Side-chain edits in a minibinder against a bacterial nucleotidyl transferase domain

A site that mixes nonpolar side chains with charged ones poses a chemical problem: a binder must cover the oily surface without leaving polar groups cut off from both water and partners. The target here, a bacterial polymerase nucleotidyl transferase domain-containing protein, presents such a site to a 94-residue minibinder.

Target sequence: MVRDQLIKTLNQHRTELMQEYGVKSLALFGSVARGDERDGSDVDLLVEFDDRPVGLFHLMATEQRIRDLLGAAKVDLVLRRAVIEELREPIFREAVDVFSTEEMEVSRPSHDGSD

Starting binder: QNAVDVLIEFFEAFYLGESPDVSASDFDDDEQEIIRELKEEMGIEDLSPRAAYDLFMRFLRKLKRKVKDPRQREALQELIDFVERKEKYFVRRQ

Co-folded model of the target and the binder:
């Protein structure tokens, strides 16, 4: 239930996240994705950005915007490619997609994006 | 500030597995020494994620102590806090 509400809220703002912040894909992981969260649990998100240059300040600003959108103090936005090898399997297995550019391409023609 | 931005870009490239393209001439003498130490450490073929994290955090804190602009100091503190929250995804727990 918390998971479904978070996904709904993030999707309500996906145009802003995609267009203004360059978010290509977003997925939940951790306790919220598993459905065993408690009060004060982090909202853990995996992110991929489009081809624009992305630095740590951009990642930090995107995280803050998501924190503001959700009204949640404990949002943890993690670059998918920055996850250390030994954590990749367990994290990616439990991840629940929120949105991706590939899903939007079904409704909009002519992007090259298989990403 | 330009020197702060260059140092952050340098370590962002390292953090993301990219080769940094920064010139030490963009920094003052103390900052140049930090950059020289960083480049020497990165010359190690297998710099561990723990060593890279510790090195980056040491440089961020050292830089924050030297920067006088309150807005830049606040931005550096926010970056320090942000990177600390990401530690568990970049380094093995002790």
């Amino acid at each position: 239930m918390v998971r479904d509400q978070l996904i709904k809220t993030l999707n309500q703002h996906r145009t802003e996240l995609m267009q203004e912040y360059g978010v290509k894909s977003l997925a939940l992981f951790g306790s919220v994705a598993r459905g065993d969260e408690r009060d004060g649990s982090d909202v853990d998100l995996l992110v991929e950005f489009d081809d624009r240059p992305v630095g740590l300040f951009h990642l930090m600003a995107t995280e803050q915007r998501i924190r503001d959108l959700l009204g949640a103090a404990k949002v943890d936005l993690v670059l998918r490619r920055a996850v250390i090898e030994e954590l990749r399997e367990p994290i990616f297995r439990e991840a629940v997609d929120v949105f991706s550019t590939e899903e939007m391409e079904v409704s909009r023609p002519s992007h090259d994006g298989s990403d | 500030q330009n020197a702060v931005d260059v140092l952050i870009e340098f370590f962002e490239a390292f953090y993301l597995g990219e080769s940094p393209d920064v010139s030490a001439s963009d920094f003052d003498d103390d900052e140049q020494e930090i950059i020289r130490e960083l480049k020497e450490e990165m010359g190690i073929e297998d710099l561990s994620p723990r060593a890279a994290y510790d090195l980056f955090m040491r440089f961020l804190r050292k830089l924050k102590r030297k920067v006088k602009d309150p807005r830049q100091r606040e931005a550096l503190q926010e970056l320090i806090d942000f990177v600390e929250r990401k530690e568990k995804y970049f380094v093995r727990r002790q």

All structures and binding effects here are computed, so experiments might show something different.

Target residues are labelled as such, and all others belong to the binder. Initially, helices 1, 3 and 4 meet around target L56 and F57, and helix 4 continues past target E63 and D76. Each design is built on and compared with the current lead, at first the starting binder.

(1) R85L+K88Q is expected to reduce affinity. In helix 4, R85 forms a salt bridge with target E63, though close to the like-charged target R67, while K88 only grazes the surface. Losing two positive charges near acidic residues is a plausible cost, but the new complex is too uncertain for its contacts to be read.

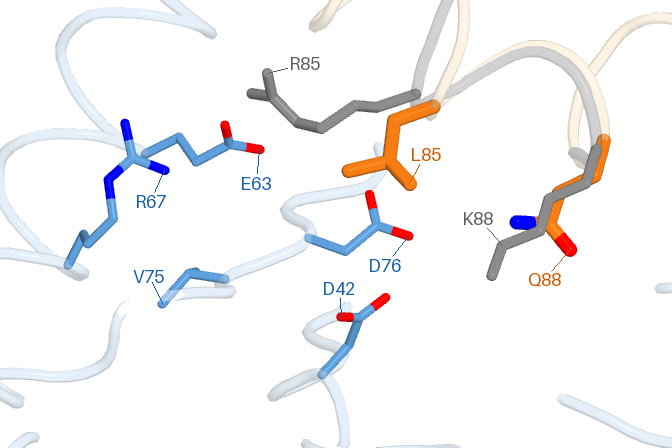
R85L+K88Q is shown near target D42, E63, R67 and D76, with old side chains gray, new ones orange and target residues blue. These views use one predicted model apiece and draw its polar contacts as dashes; some don't hold up in repeat predictions, and the text doesn't count them.

(2) F90P+R92F comes out behind in the prediction. F90, late in helix 4, rests on target A82, and the loop residue R92 pairs with target E86. Proline may distort the helix and phenylalanine cannot form the salt bridge, but without a reliable model of the complex, both explanations are tentative.

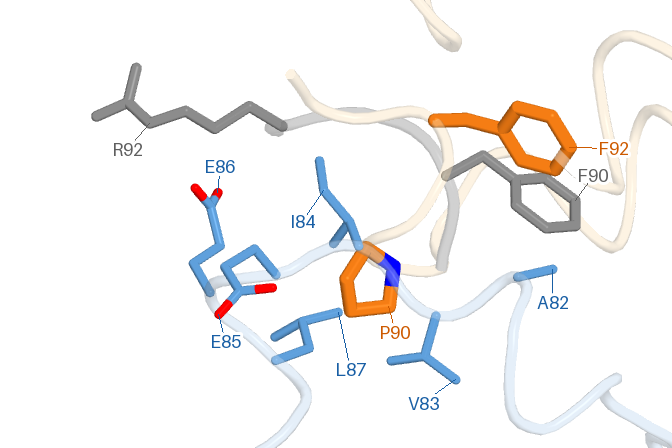
F90P+R92F is laid onto the earlier design's pose, beside target A82, I84 and E86.

(3) A13D+V22F+F90Y is expected to enhance affinity and becomes the current lead. Where A13 in helix 1 has no lasting contact, D13 sits against target G55 and hydrogen-bonds to the backbone of target L56 and F57. A carboxylate suits the free amide groups at the start of a helix like this one. Y90 stays on target A82 and adds a hydrogen bond to the backbone of target L79, while loop position 22 remains off the interface. Elsewhere, V6 gains target L79 and F82 gains target L56. The new hydrogen bonds may account for the gain, although no edit is isolated.

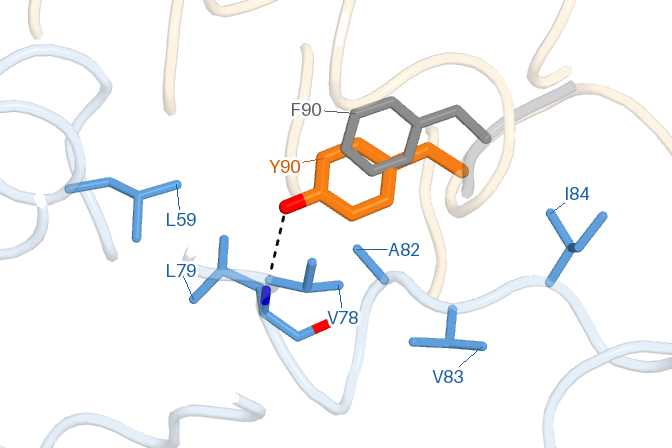
F90Y is shown with target V78, L79 and A82.

(4) F10R+Y90F falls far behind in the prediction. F10 in helix 1 covers target G55, L56, L59 and L79, whereas R10 finds no stable partner. F90 lacks the hydroxyl that bonds to target L79. The binder also shifts, and D13 loses its bond to target L56. A charge on a nonpolar patch and the missing hydroxyl may both contribute.

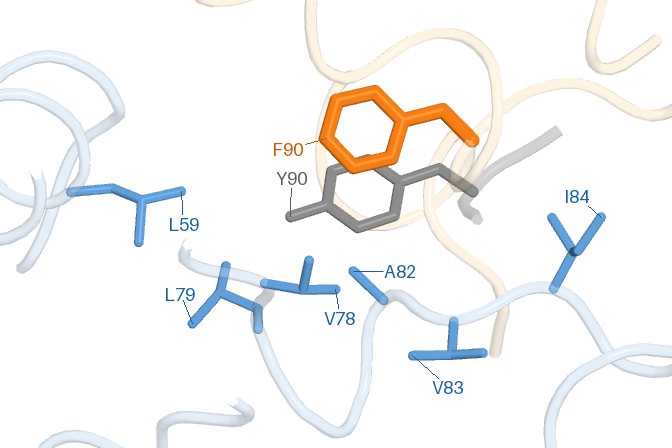
Y90F appears beside target L79, A82 and I84.

(5) A large drop in affinity is expected from L79Q+F82K. In helix 4, the binder's L79 lies against target L56, F57 and M60, and F82 against target L56, L59, M60 and E63. No dependable pose emerges after the edits, but polar side chains probably suit this mostly oily surface poorly.

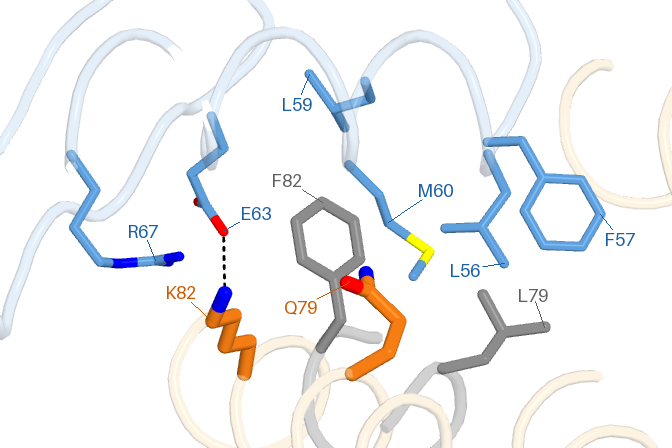
L79Q+F82K is drawn with target L56, F57, L59, M60 and E63.

(6) R73K+L79I comes out ahead in the prediction, and both edits enter the current lead. Position 73 in helix 4 is off the interface with either side chain. Isoleucine meets the same target L56, F57 and M60 as leucine, and F10 loses touch with target L79. The β-branched shape may fit better, but the contacts do not explain the gain.

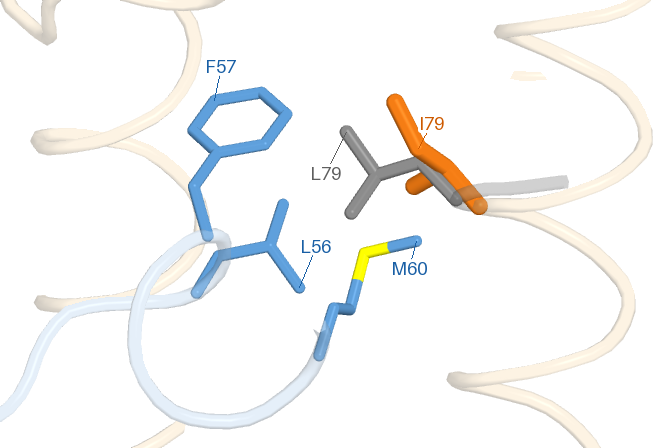
L79I is shown with target L56, F57 and M60.

(7) S19M+R85N+Y89M is expected to hurt considerably. Loop position 19 stays on target F57. Like the tyrosine, M89 contacts target F29, V78 and I91 and makes a backbone hydrogen bond with target I84. N85 trades the salt bridge to target E63 for a hydrogen bond to target D76, and F14 leaves target F57. The lost charge is one likely cost, and methionine may also fill the ring's space less well.

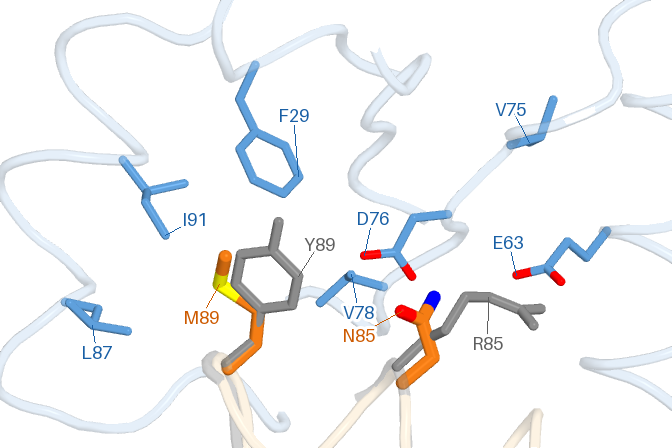
R85N+Y89M appears among target F29, E63, D76, V78 and I91.

(8) With F56H+R85L, predicted affinity falls sharply. The binder's F56, in helix 3, only brushes target L56, and histidine gives up even that. L85 cannot pair with target E63 and hardly reaches target D76. The salt bridge seems the greater loss, although R85L again has a companion edit.

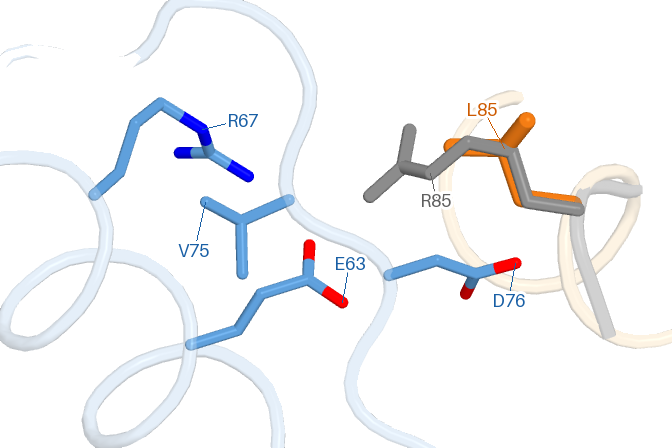
R85L is drawn near target E63, R67 and D76.

(9) E9R+D13G comes out far behind in the prediction. Helix 1 loses both the salt bridge from E9 to target R81 and the bonds from D13 to the backbone of target L56 and F57. Neither replacement holds a contact. The pose shifts, and E12 takes up the backbone of target L56, as in the starting binder, which suggests that this spot favors a carboxylate.

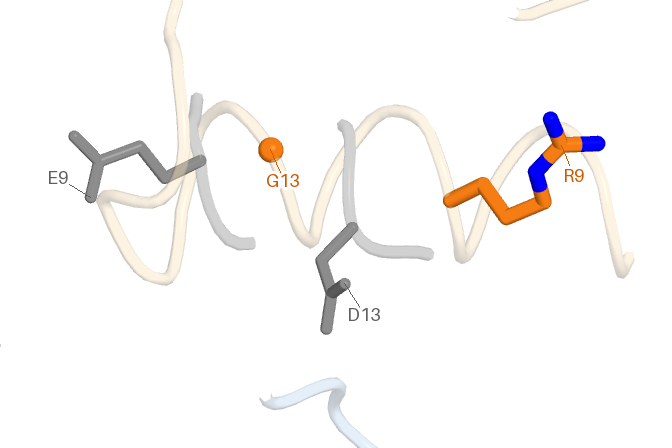
E9R+D13G is shown with the old binder laid onto the new pose and no target residue close enough to draw.

(10) A3Y+I79L+Y90M is expected to reduce affinity greatly. A3 in helix 1 skims target R81, A82 and I84, while Y3 makes no lasting contact. Leucine at 79 keeps target L56 and F57 but misses target M60. M90 retains target A82 but loses target V78 and the hydrogen bond to target L79. These losses may add up.

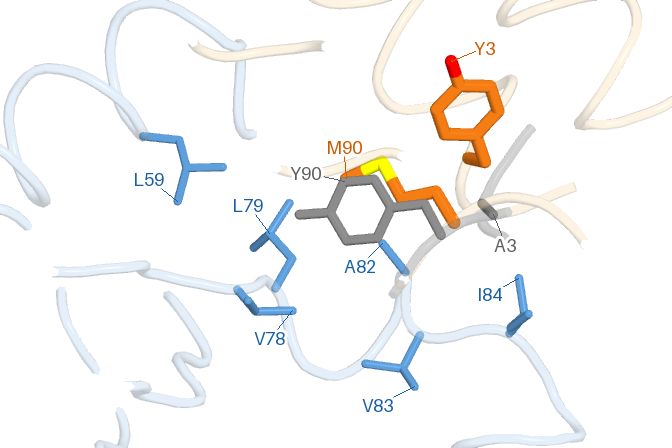
A3Y+Y90M appears with target V78, L79, A82 and I84.

(11) The prediction puts F82Q+V91T far behind. Of the surface that F82 covers, glutamine reaches only target M60, while loop position 91 grazes target I84 either way. N2, K86 and Y90 also lose hydrogen bonds to the target backbone. Removal of the aromatic ring is the likelier cause.

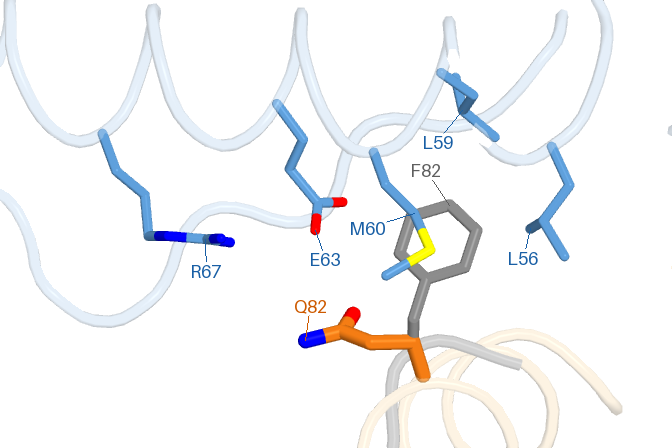
F82Q is shown beside target L56, L59, M60 and E63.

(12) F10Y+Y90E is expected to hurt. Y10 still covers target L56 and L59, exchanging target G55 for target L79. E90 keeps target A82 but neither target V78 nor the bond to target L79, and N2 loses its bond to target R81. Keeping a ring at position 10 may be why the penalty is smaller than in design 4.

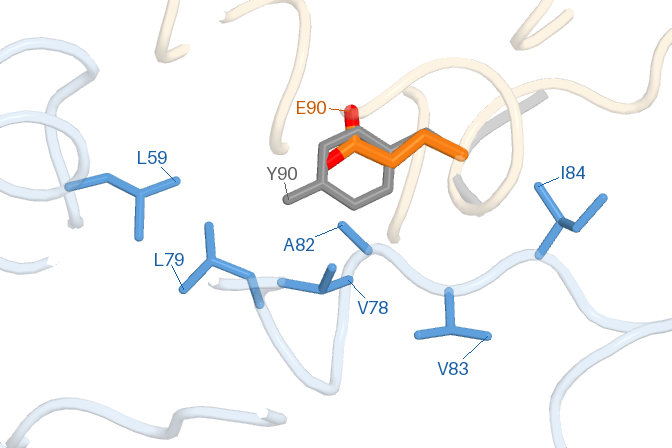
Y90E is drawn with target V78, L79 and A82.

(13) D21V+R92P is expected to help, and this design becomes the current lead. Loop position 21 has no stable contact before or after. R92 by now only skims target I84 and E86, whereas P92 settles against target I84. Proline may supply nonpolar contact and stiffen the loop, though an indirect effect of D21V cannot be excluded.

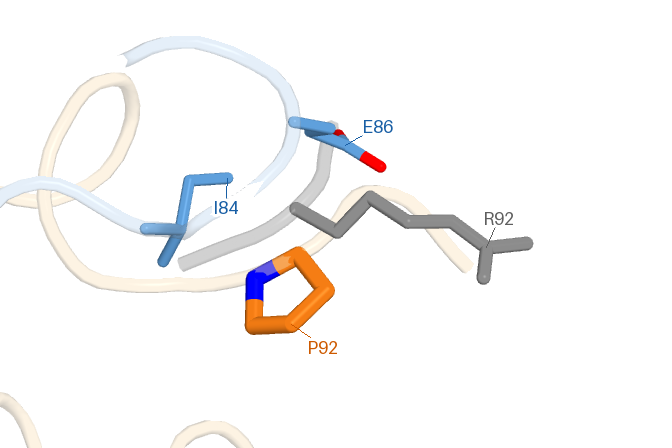
R92P appears next to target I84 and E86.

(14) E18K+A51E leaves predicted affinity about the same and is not kept. K18, in a loop, just reaches target F57, where E18 has no regular contact, and position 51 in helix 3 stays off the interface. Charge at these positions appears to matter little.

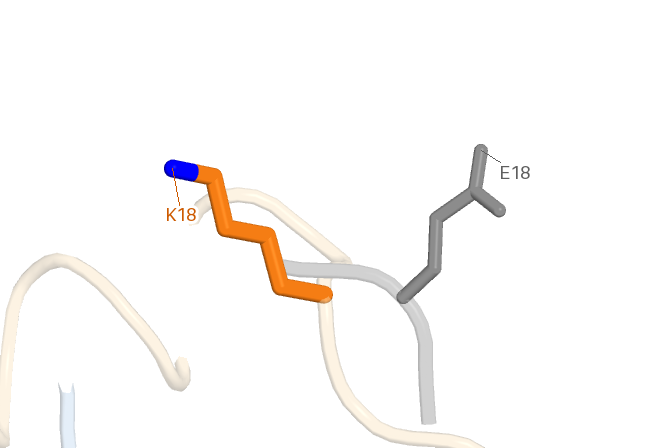
E18K is shown with no target residue near enough to draw.

(15) N2L+F56R+R85Y is expected to reduce affinity substantially. In helix 1, L2 replaces a hydrogen bond to the backbone of target R81 with packing against target R81 and A82. R56 loses the faint contact with target L56. Y85 hydrogen-bonds to target D42 and leans on target D76, but forfeits arginine's salt bridges to target E63 and D76. D13 also exchanges its bond to target F57 for one to target G55. The new contacts apparently do not make up for the old.

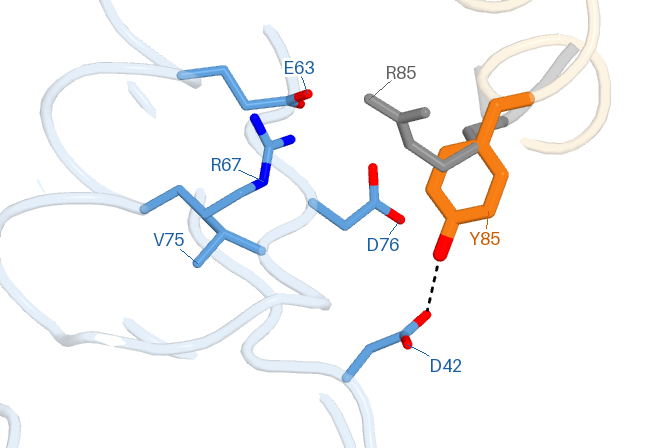
R85Y is drawn among target D42, E63, R67 and D76.

(16) E18K+L55K comes out about level in the prediction, so the current lead stands. K18 again brushes target F57, and position 55 in helix 3 engages the target with neither side chain. F14 gains contact with target L56, to no evident benefit.

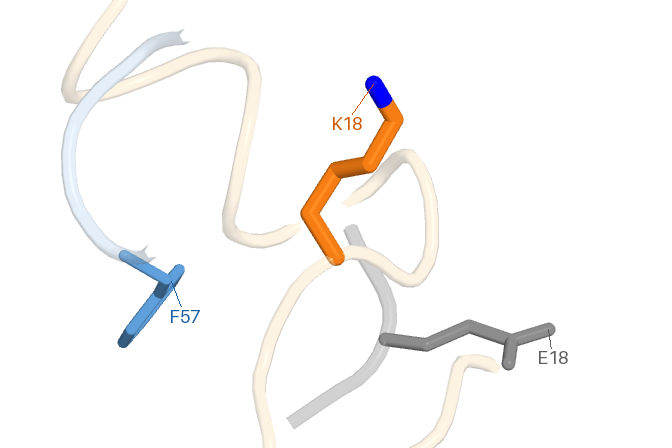
E18K appears beside target F57.

(17) D13G+Q32G+I79L is expected to hurt greatly. G13 loses aspartate's hold on target G55, L56 and F57. Position 32 in helix 2 stays off the interface, and position 79 keeps its partners. The missing carboxylate is the clearest candidate, although glycines can also destabilize helices.

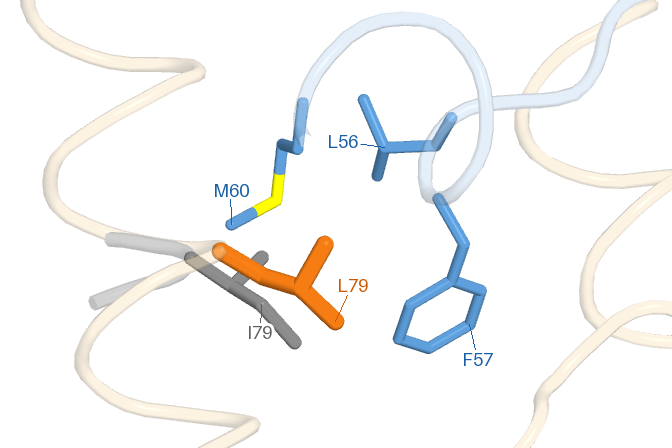
I79L is shown with target L56, F57 and M60.

(18) D13G+F14P+I79L ends up far behind in the prediction. The hydrogen bonds of D13 disappear again, and P14 gives up phenylalanine's contact with target F57, while position 79 keeps its partners. F10 also leaves target L59, and F82 leaves target L56. Adjacent glycine and proline may disrupt helix 1, compounding the direct losses.

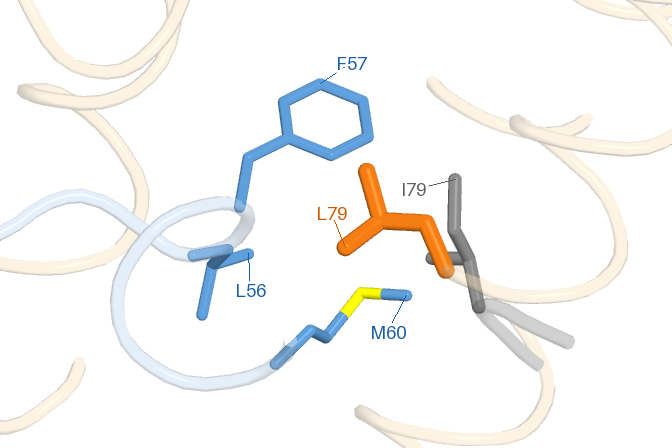
I79L is drawn against target L56, F57 and M60.

The best design overall is design 13, which carries A13D+D21V+V22F+R73K+L79I+F90Y+R92P. It comes out far ahead of the starting binder in the prediction, and its interface is modelled with confidence.

Final binder: QNAVDVLIEFFEDFYLGESPVFSASDFDDDEQEIIRELKEEMGIEDLSPRAAYDLFMRFLRKLKRKVKDPRQKEALQEIIDFVERKEKYYVPRQ

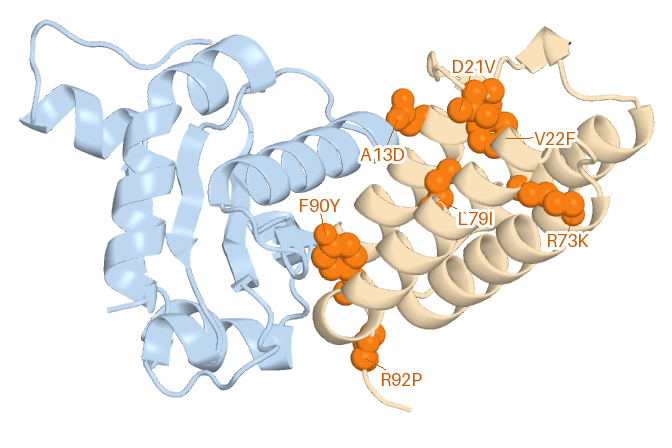
The final complex is shown with the target pale blue, the binder pale orange and side chains that differ from the start as orange spheres.

The predictions favor nonpolar cover for the target surface formed by L56, F57, L59 and M60, supplied by the binder's F10, F14, I79 and F82. Y89 extends this cover to target F29, V78 and I91, and P92 to target I84. Around it, they favor polar groups with specific partners: aspartate at 13 for the backbone of target L56 and F57, tyrosine at 90 for the backbone of target L79, and arginine at 85, alongside K86, for target E63 and D76. E9 adds a salt bridge to target R81.

Because every design combines edits, these individual preferences are inferences. The predictions disfavor designs that replace the rings at 10 or 82 with charged or polar chains, remove the charge at 13 or 85, give up the tyrosine at 90, or put glycine or proline into the contacting helices. They are largely indifferent to the charges introduced at peripheral positions 18, 51 and 55.